# Nanobody replacements on the surface of ArsR2

The nanobody covered a mostly helical surface of ArsR2, an arsenic resistance transcriptional regulator from Gammaproteobacteria, along with neighboring loops and a little of one strand. All structures were computed, and each change in binding was a model's estimate rather than a measurement.

Target sequence: MNPSLLFKCLSDETRLLSTLLIYTENELCVCELMEALDDSQPKISRHLAQLRSCGLLADRRDRQWVYYRLHPDLGSWVHEILATTAGAEKERLSQALDKLHVMQCRPQSCA

Starting nanobody: EVQLLESGGGLVQPGGSLRLSCAASGFHVEFKRMSWVRQAPGKGPEWVSGISPFDDRTYYADSVKGRFTISRDNSKNTLYLQMNSLRAEDTAVYYCARPGPHARFGSLNFDYRGQGTLVTVSS

The two are predicted to dock like this:
Amino acid sequence: MNPSLLFKCLSDETRLLSTLLIYTENELCVCELMEALDDSQPKISRHLAQLRSCGLLADRRDRQWVYYRLHPDLGSWVHEILATTAGAEKERLSQALDKLHVMQCRPQSCA
Amino acid sequence: EVQLLESGGGLVQPGGSLRLSCAASGFHVEFKRMSWVRQAPGKGPEWVSGISPFDDRTYYADSVKGRFTISRDNSKNTLYLQMNSLRAEDTAVYYCARPGPHARFGSLNFDYRGQGTLVTVSS
Repeated sequence: MNPSLLFKCLSDETRLLSTLLIYTENELCVCELMEALDDSQPKISRHLAQLRSCGLLADRRDRQWVYYRLHPDLGSWVHEILATTAGAEKERLSQALDKLHVMQCRPQSCA
Repeated sequence: EVQLLESGGGLVQPGGSLRLSCAASGFHVEFKRMSWVRQAPGKGPEWVSGISPFDDRTYYADSVKGRFTISRDNSKNTLYLQMNSLRAEDTAVYYCARPGPHARFGSLNFDYRGQGTLVTVSS
């Protein structure tokens, strides 16, 4: 991962917000991102695949759920860029997080 | 390495106040959900309070609403719990914790928890 690749991978609003939400929540699934961003499953899944392909996200499978987190090999400089960016986007993130926090059927609450 | 260190516990009379602190390292408390949990002697753990990232929206168990206030100081990377109008039933070891993924507030599922600080409310 180098800065040019990072910024190219984050040059889409959905990919940027998805990455910042995962940074904040530590791990999210597609259904949580659909709720937080008010967007369709095909679009969210496509952007998550792109984020995985560029090395920003790693996935894991648990039963029927696929979960995404920041790739464990990311350098501390990536985490600090994401932290600074999250601070700059805090109003949009707070609105999206409100939807998550009132969501009745998150994976751990419904499984 | 994530570390959480609680302090500020002690002995206090009923009706008194204490402020607990939790010094965090290895992450920014501004950007993560944080909680206080407590465990009274001989009882299971109980979620007490939580705070959202960024906008500092706060949440409380019914047993402490109106008496306890969660807050944080991002410049010191420190979480606080102001406890007022303390009662004997508030006696417990208090832990700060970072909730695990997918856990809602009120959950006892945590990625990290401190060692705890004892609060004793007694005449």

Residues were numbered sequentially along each chain, not by an antibody scheme. CDR1, CDR2 and CDR3 denote the nanobody's binding loops.

## CDR3 and the target's acidic loop

Round 1 changed binder Arg98 to Leu and Asp111 to Tyr; both original residues only grazed target Asn26. Predicted binding was essentially unchanged, and the start remained the current lead. Tyr111 rested against Asn26 and Leu98 had no lasting partner. Contacts lost elsewhere, including the hydrogen bond from binder His102 to target Glu27, may have offset the new packing.

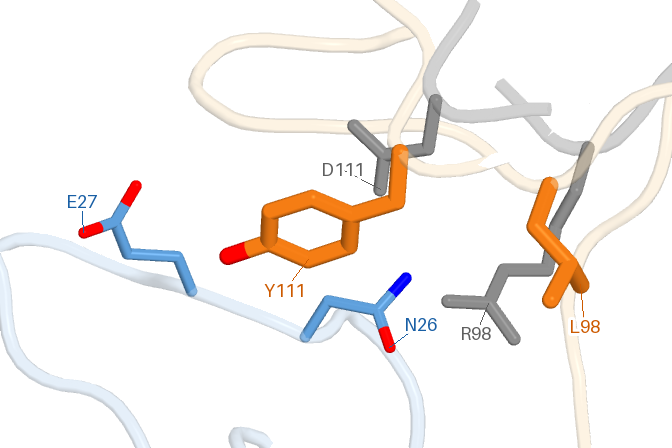
Arg98 to Leu and Asp111 to Tyr near target Asn26 and Glu27, with old side chains gray, new ones orange and target residues blue. Dashes in these pictures mark polar contacts in a single prediction; some don't hold up in repeat predictions, and the text doesn't count them.

Round 2 took binder Pro101 to His and His102 to Trp. The proline had touched target Glu27 and Gln108, while His102 hydrogen-bonded to target Glu27 and Glu32 and lay against Leu28, Tyr67 and Gln108. A predicted loss followed. The variant could not be placed reliably, leaving the cause unclear.

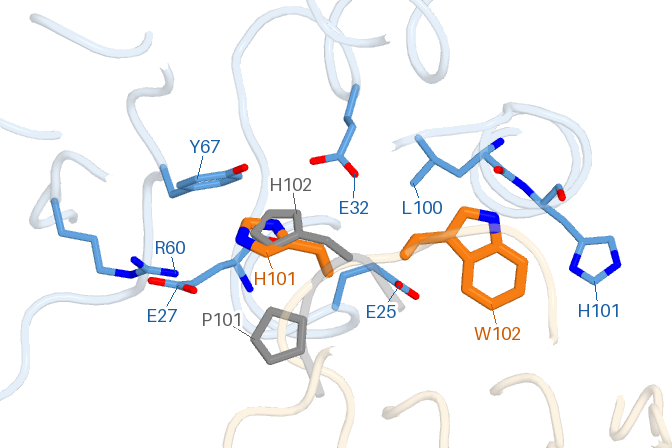
Pro101 to His and His102 to Trp near target Glu27, Glu32 and Tyr67.

## CDR2 and CDR1 along the helices

In round 3, binder Phe54 went to His and Asp55 to Ser. Phe54 had nestled among target Ala86, Lys90, Leu93 and Leu97, and Asp55 had touched target Ser94 near Asp98. The pair was predicted to impair binding. No dependable structure emerged, though a polar ring might suit that largely hydrophobic patch poorly.

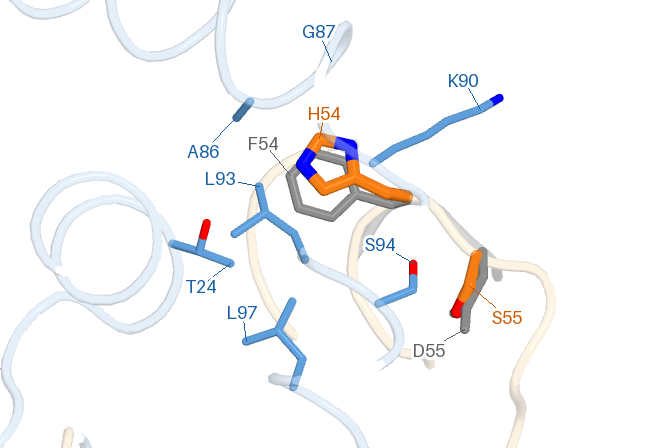
Phe54 to His and Asp55 to Ser beside target Lys90, Leu93, Ser94 and Leu97.

Round 4 combined binder Arg33 to Ile with Arg98 to Phe. Arg33 had formed a salt bridge with target Glu25 and leaned on target His101, whereas Arg98 skimmed target Asn26. These replacements were predicted to destabilize the complex. The geometry was uncertain, but isoleucine could not have kept the salt bridge, one possible cost.

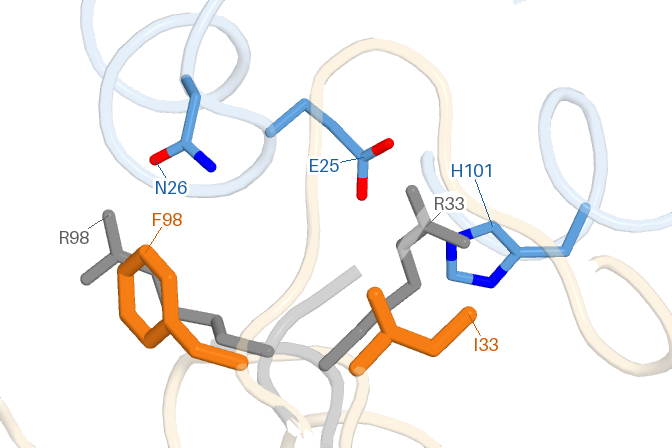
Arg33 to Ile and Arg98 to Phe with target Glu25, Asn26 and His101.

Round 5 changed binder Phe31, which lay against target Tyr23 and Ala83, to His. The predicted gain was large, and this variant became the current lead. His31 kept both contacts and added a hydrogen bond to Tyr23, suggesting that the site rewarded a flat ring that also offered a polar partner.

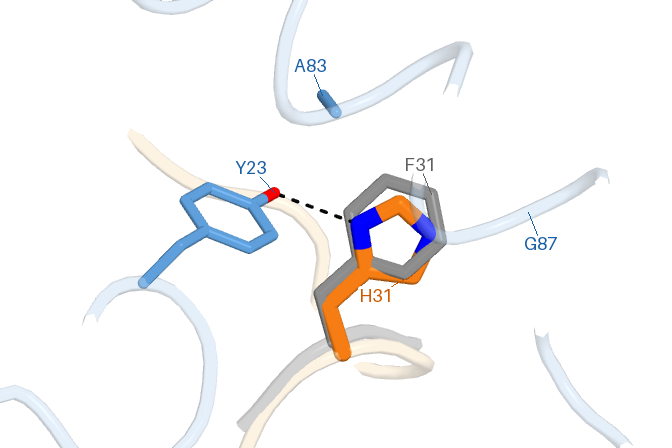
Phe31 to His beside target Tyr23 and Ala83.

In round 6, binder Lys32 went to His and Pro53 to Ser. Lys32 had hydrogen-bonded to target Asn26 and the Tyr23 backbone, and Pro53 had rested on target Thr24 and Leu97. The result was a predicted loss. Neither new residue held a steady contact, and binder His31 left target Tyr23 and Ala83. New CDR2 contacts with target Ser94 and Asp98 apparently did not compensate.

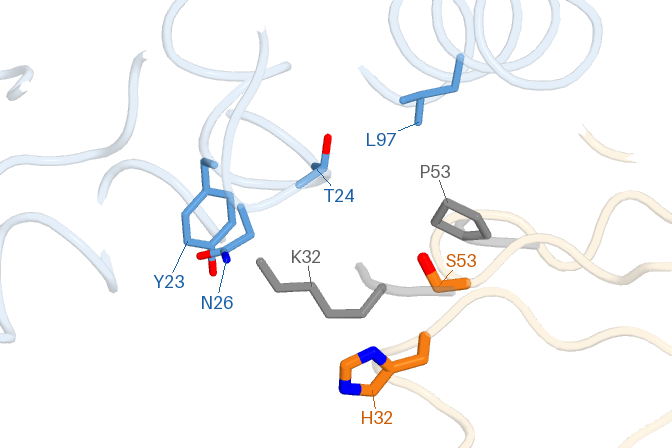
Lys32 to His and Pro53 to Ser near target Tyr23, Thr24, Asn26 and Leu97.

Round 7 paired binder Phe54 to Leu, on the hydrophobic patch, with Asn109 to Ser, at a CDR3 position that brushed target Gln108. Together they were predicted to impair binding severely. With no trustworthy model of the complex, this round could not apportion the loss.

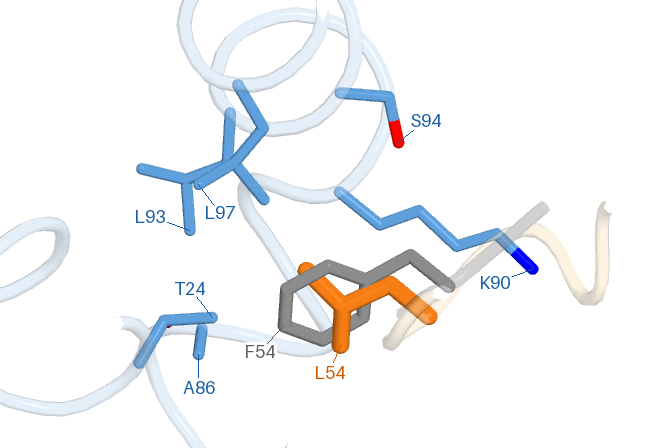
Phe54 to Leu among target Ala86, Lys90, Leu93 and Leu97.

Round 8 changed only binder Lys32, the partner of target Asn26 and the Tyr23 backbone, to Asn. A large predicted loss resulted. The new contacts could not be established, but the shorter, neutral asparagine probably could not reproduce lysine's hydrogen bonds.

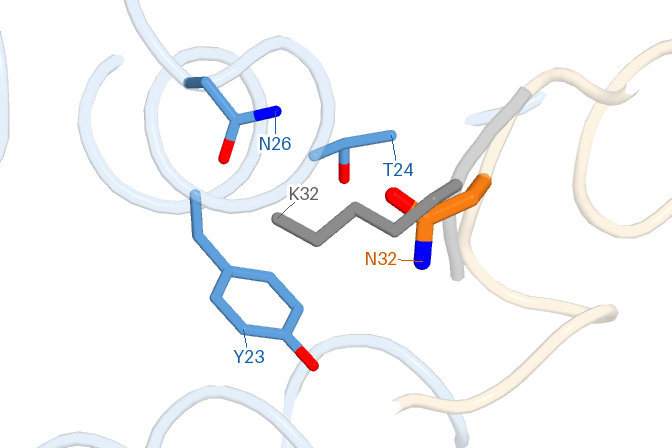
Lys32 to Asn near target Tyr23, Thr24 and Asn26.

## The middle of CDR3 and the CDR1 edge

Round 9 took binder His102 to Tyr and Arg104 to Phe. His102 had bridged target Glu27 and Glu32, while Arg104 scarcely reached target Ser109. The combination was predicted to destabilize the complex greatly. No reliable arrangement was found; tyrosine, like tryptophan earlier, may have been too bulky to bond as histidine did, although neither was tested alone.

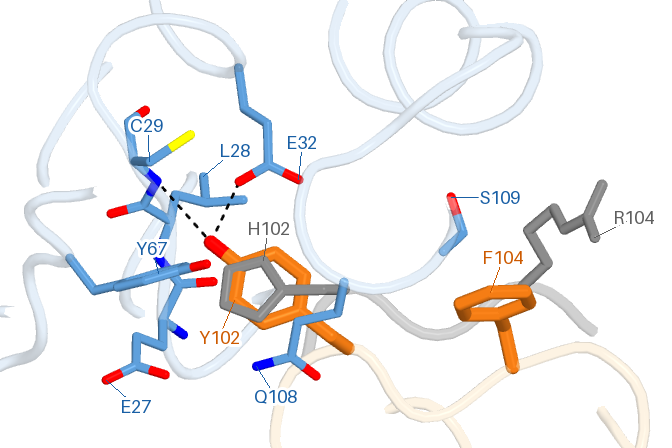
His102 to Tyr and Arg104 to Phe with target Glu27, Glu32, Tyr67 and Ser109.

In round 10, binder His28, in faint contact with target Tyr23 and Ala83, went to Tyr. This was predicted to improve binding and joined His31 in the current lead. Tyr28 settled against Ala83, presumably because its longer side chain reached the small methyl group more fully.

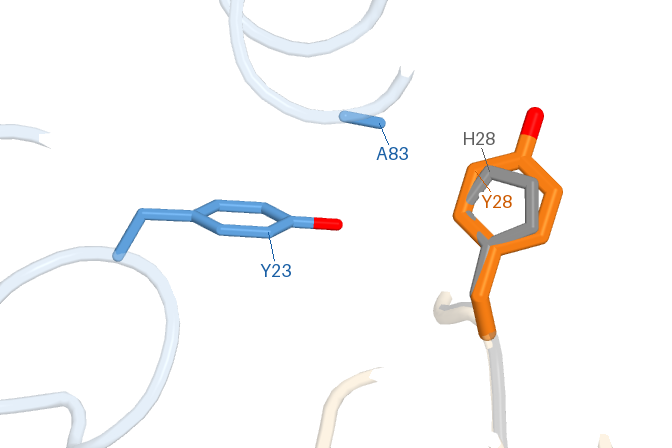
His28 to Tyr beside target Tyr23 and Ala83.

Round 11 changed binder His31 to Val and Arg33 to Asn. The histidine had engaged target Tyr23 and Ala83, and the arginine had paired with target Glu25. The predicted loss was large. Although the structure remained uncertain, valine's side chain could offer no hydrogen bond and asparagine no charge, so either could have contributed.

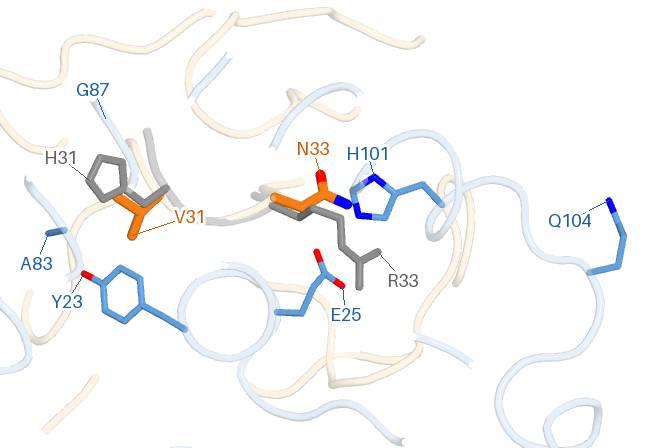
His31 to Val and Arg33 to Asn near target Tyr23, Glu25 and Ala83.

## The hydrophobic patch and the polar contacts of CDR2 and CDR3

Round 12 made the binder replacement Phe54 to Leu alone. In the current lead, the ring touched target Thr24, Ala86, Lys90, Leu93 and Leu97. Leucine was predicted to impair binding sharply. It retained only Lys90 and Leu93, though binder Tyr28 gained contact with target Glu80. Hydrophobicity alone seemed insufficient without the ring's breadth, which could also account for round 7.

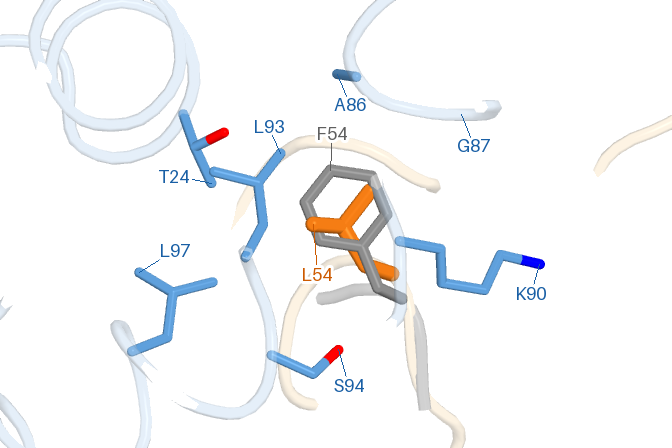
Phe54 to Leu with target Thr24, Ala86, Lys90, Leu93 and Leu97.

In round 13, binder Arg98 went to Leu and Pro101 to Asn. Arg98 had grazed target Asn26, and Pro101 had lain against target Glu27. The outcome was a predicted loss. Leu98 had no stable partner, yet Asn101 hydrogen-bonded to both target residues, and binder Lys32 gained a bond to the target's Thr24 backbone. These contacts did not explain the loss; proline's stiffening of the loop may have mattered.

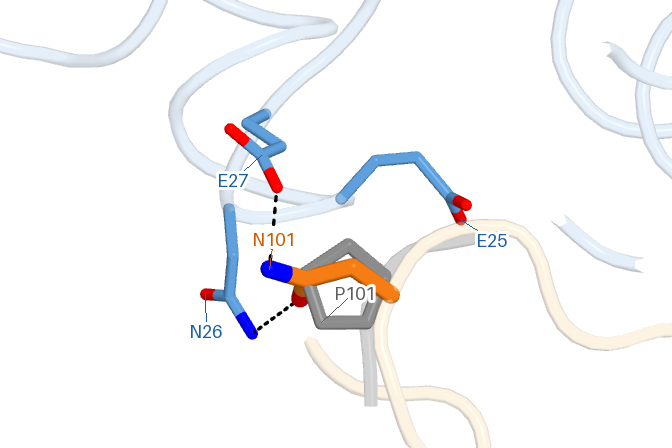
Pro101 to Asn beside target Glu25, Asn26 and Glu27.

Round 14 changed binder Asp55 to Ser. The aspartate had hydrogen-bonded to target Ser94 while sitting near the like charge of target Asp98. Predicted binding held about level, and the current lead kept Asp55. Ser55 made only glancing contact with Ser94, so relief from repulsion perhaps balanced the lost bond. This pointed to His54 as the likelier liability in round 3.

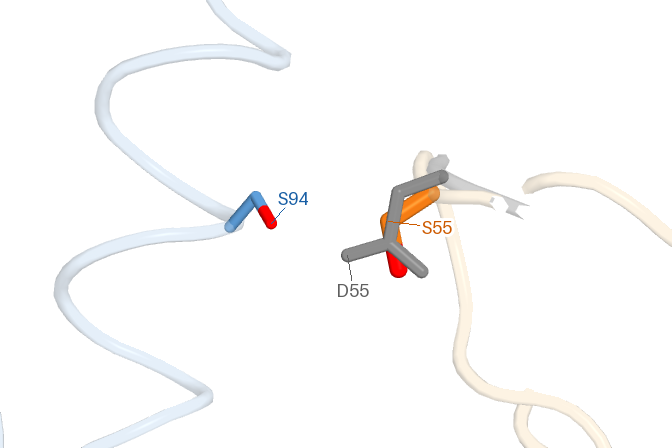
Asp55 to Ser next to target Ser94.

Round 15 combined binder Ser52 to Gln with Arg57 to Lys. Ser52 had lacked a consistent contact, and Arg57 had formed a salt bridge with target Asp98. The pair was predicted to stabilize the complex, and both entered the current lead. Lys57 preserved the bridge, while Gln52 lightly touched target Leu97 and His101. Better filling or bridge geometry might have helped, but neither replacement was isolated.

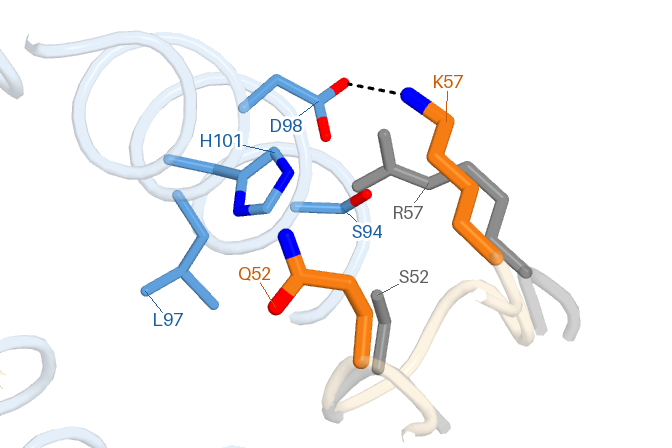
Ser52 to Gln and Arg57 to Lys near target Leu97, Asp98 and His101.

In round 16, binder His102 went to Thr. Its ring had bonded to target Glu27 and Glu32 and rested against target Leu28 and Tyr67. This brought a large predicted loss. Thr102 made only a backbone hydrogen bond to target Arg106; elsewhere, binder Gln52 gained a bond to target Asp98 and binder Phe54 lost target Leu97. Threonine was probably too short to span the glutamates.

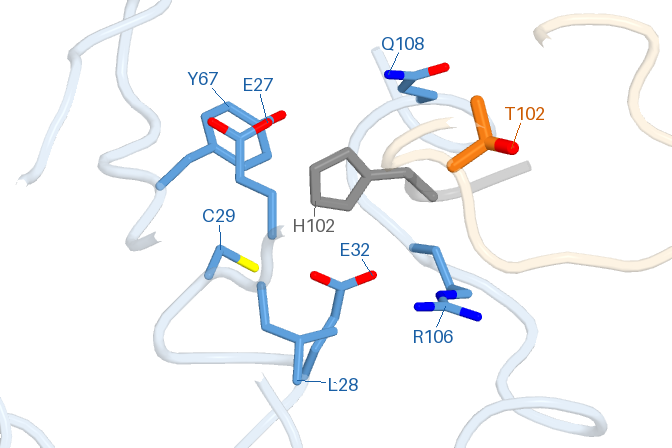
His102 to Thr with target Glu27, Leu28, Glu32, Tyr67 and Arg106.

## The whole interface

The best design overall came from round 15. It carried His28 to Tyr, Phe31 to His, Ser52 to Gln and Arg57 to Lys, with a confidently modelled interface and a large predicted gain over the start.

Final nanobody: EVQLLESGGGLVQPGGSLRLSCAASGFYVEHKRMSWVRQAPGKGPEWVSGIQPFDDKTYYADSVKGRFTISRDNSKNTLYLQMNSLRAEDTAVYYCARPGPHARFGSLNFDYRGQGTLVTVSS

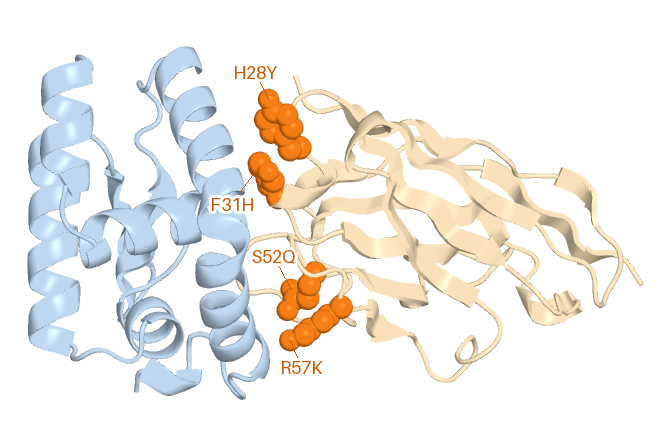
The final complex, with the target pale blue, the binder pale orange and side chains that differ from the start as orange spheres.

The predictions favored binder rings matched to their surroundings: Phe54 across the target's hydrophobic patch, His31 bonding to target Tyr23, His102 between target Glu27 and Glu32, and Tyr28 on target Ala83, with a hydrogen bond to target Glu80 in the final model. They also favored long, positive binder side chains: Lys32 for target Asn26 and the Tyr23 backbone, Arg33 for target Glu25, and Lys57, introduced with Gln52, for target Asp98. Support for keeping binder Arg33, Pro53 and Pro101 came only from paired replacements, while position 55 accepted either Asp or Ser.

The clearest changes to avoid, by these predictions, were smaller side chains in place of binder Lys32, Phe54 or His102. Variants with larger rings at position 102 also fared poorly, and extra hydrogen bonds did not by themselves ensure a predicted gain.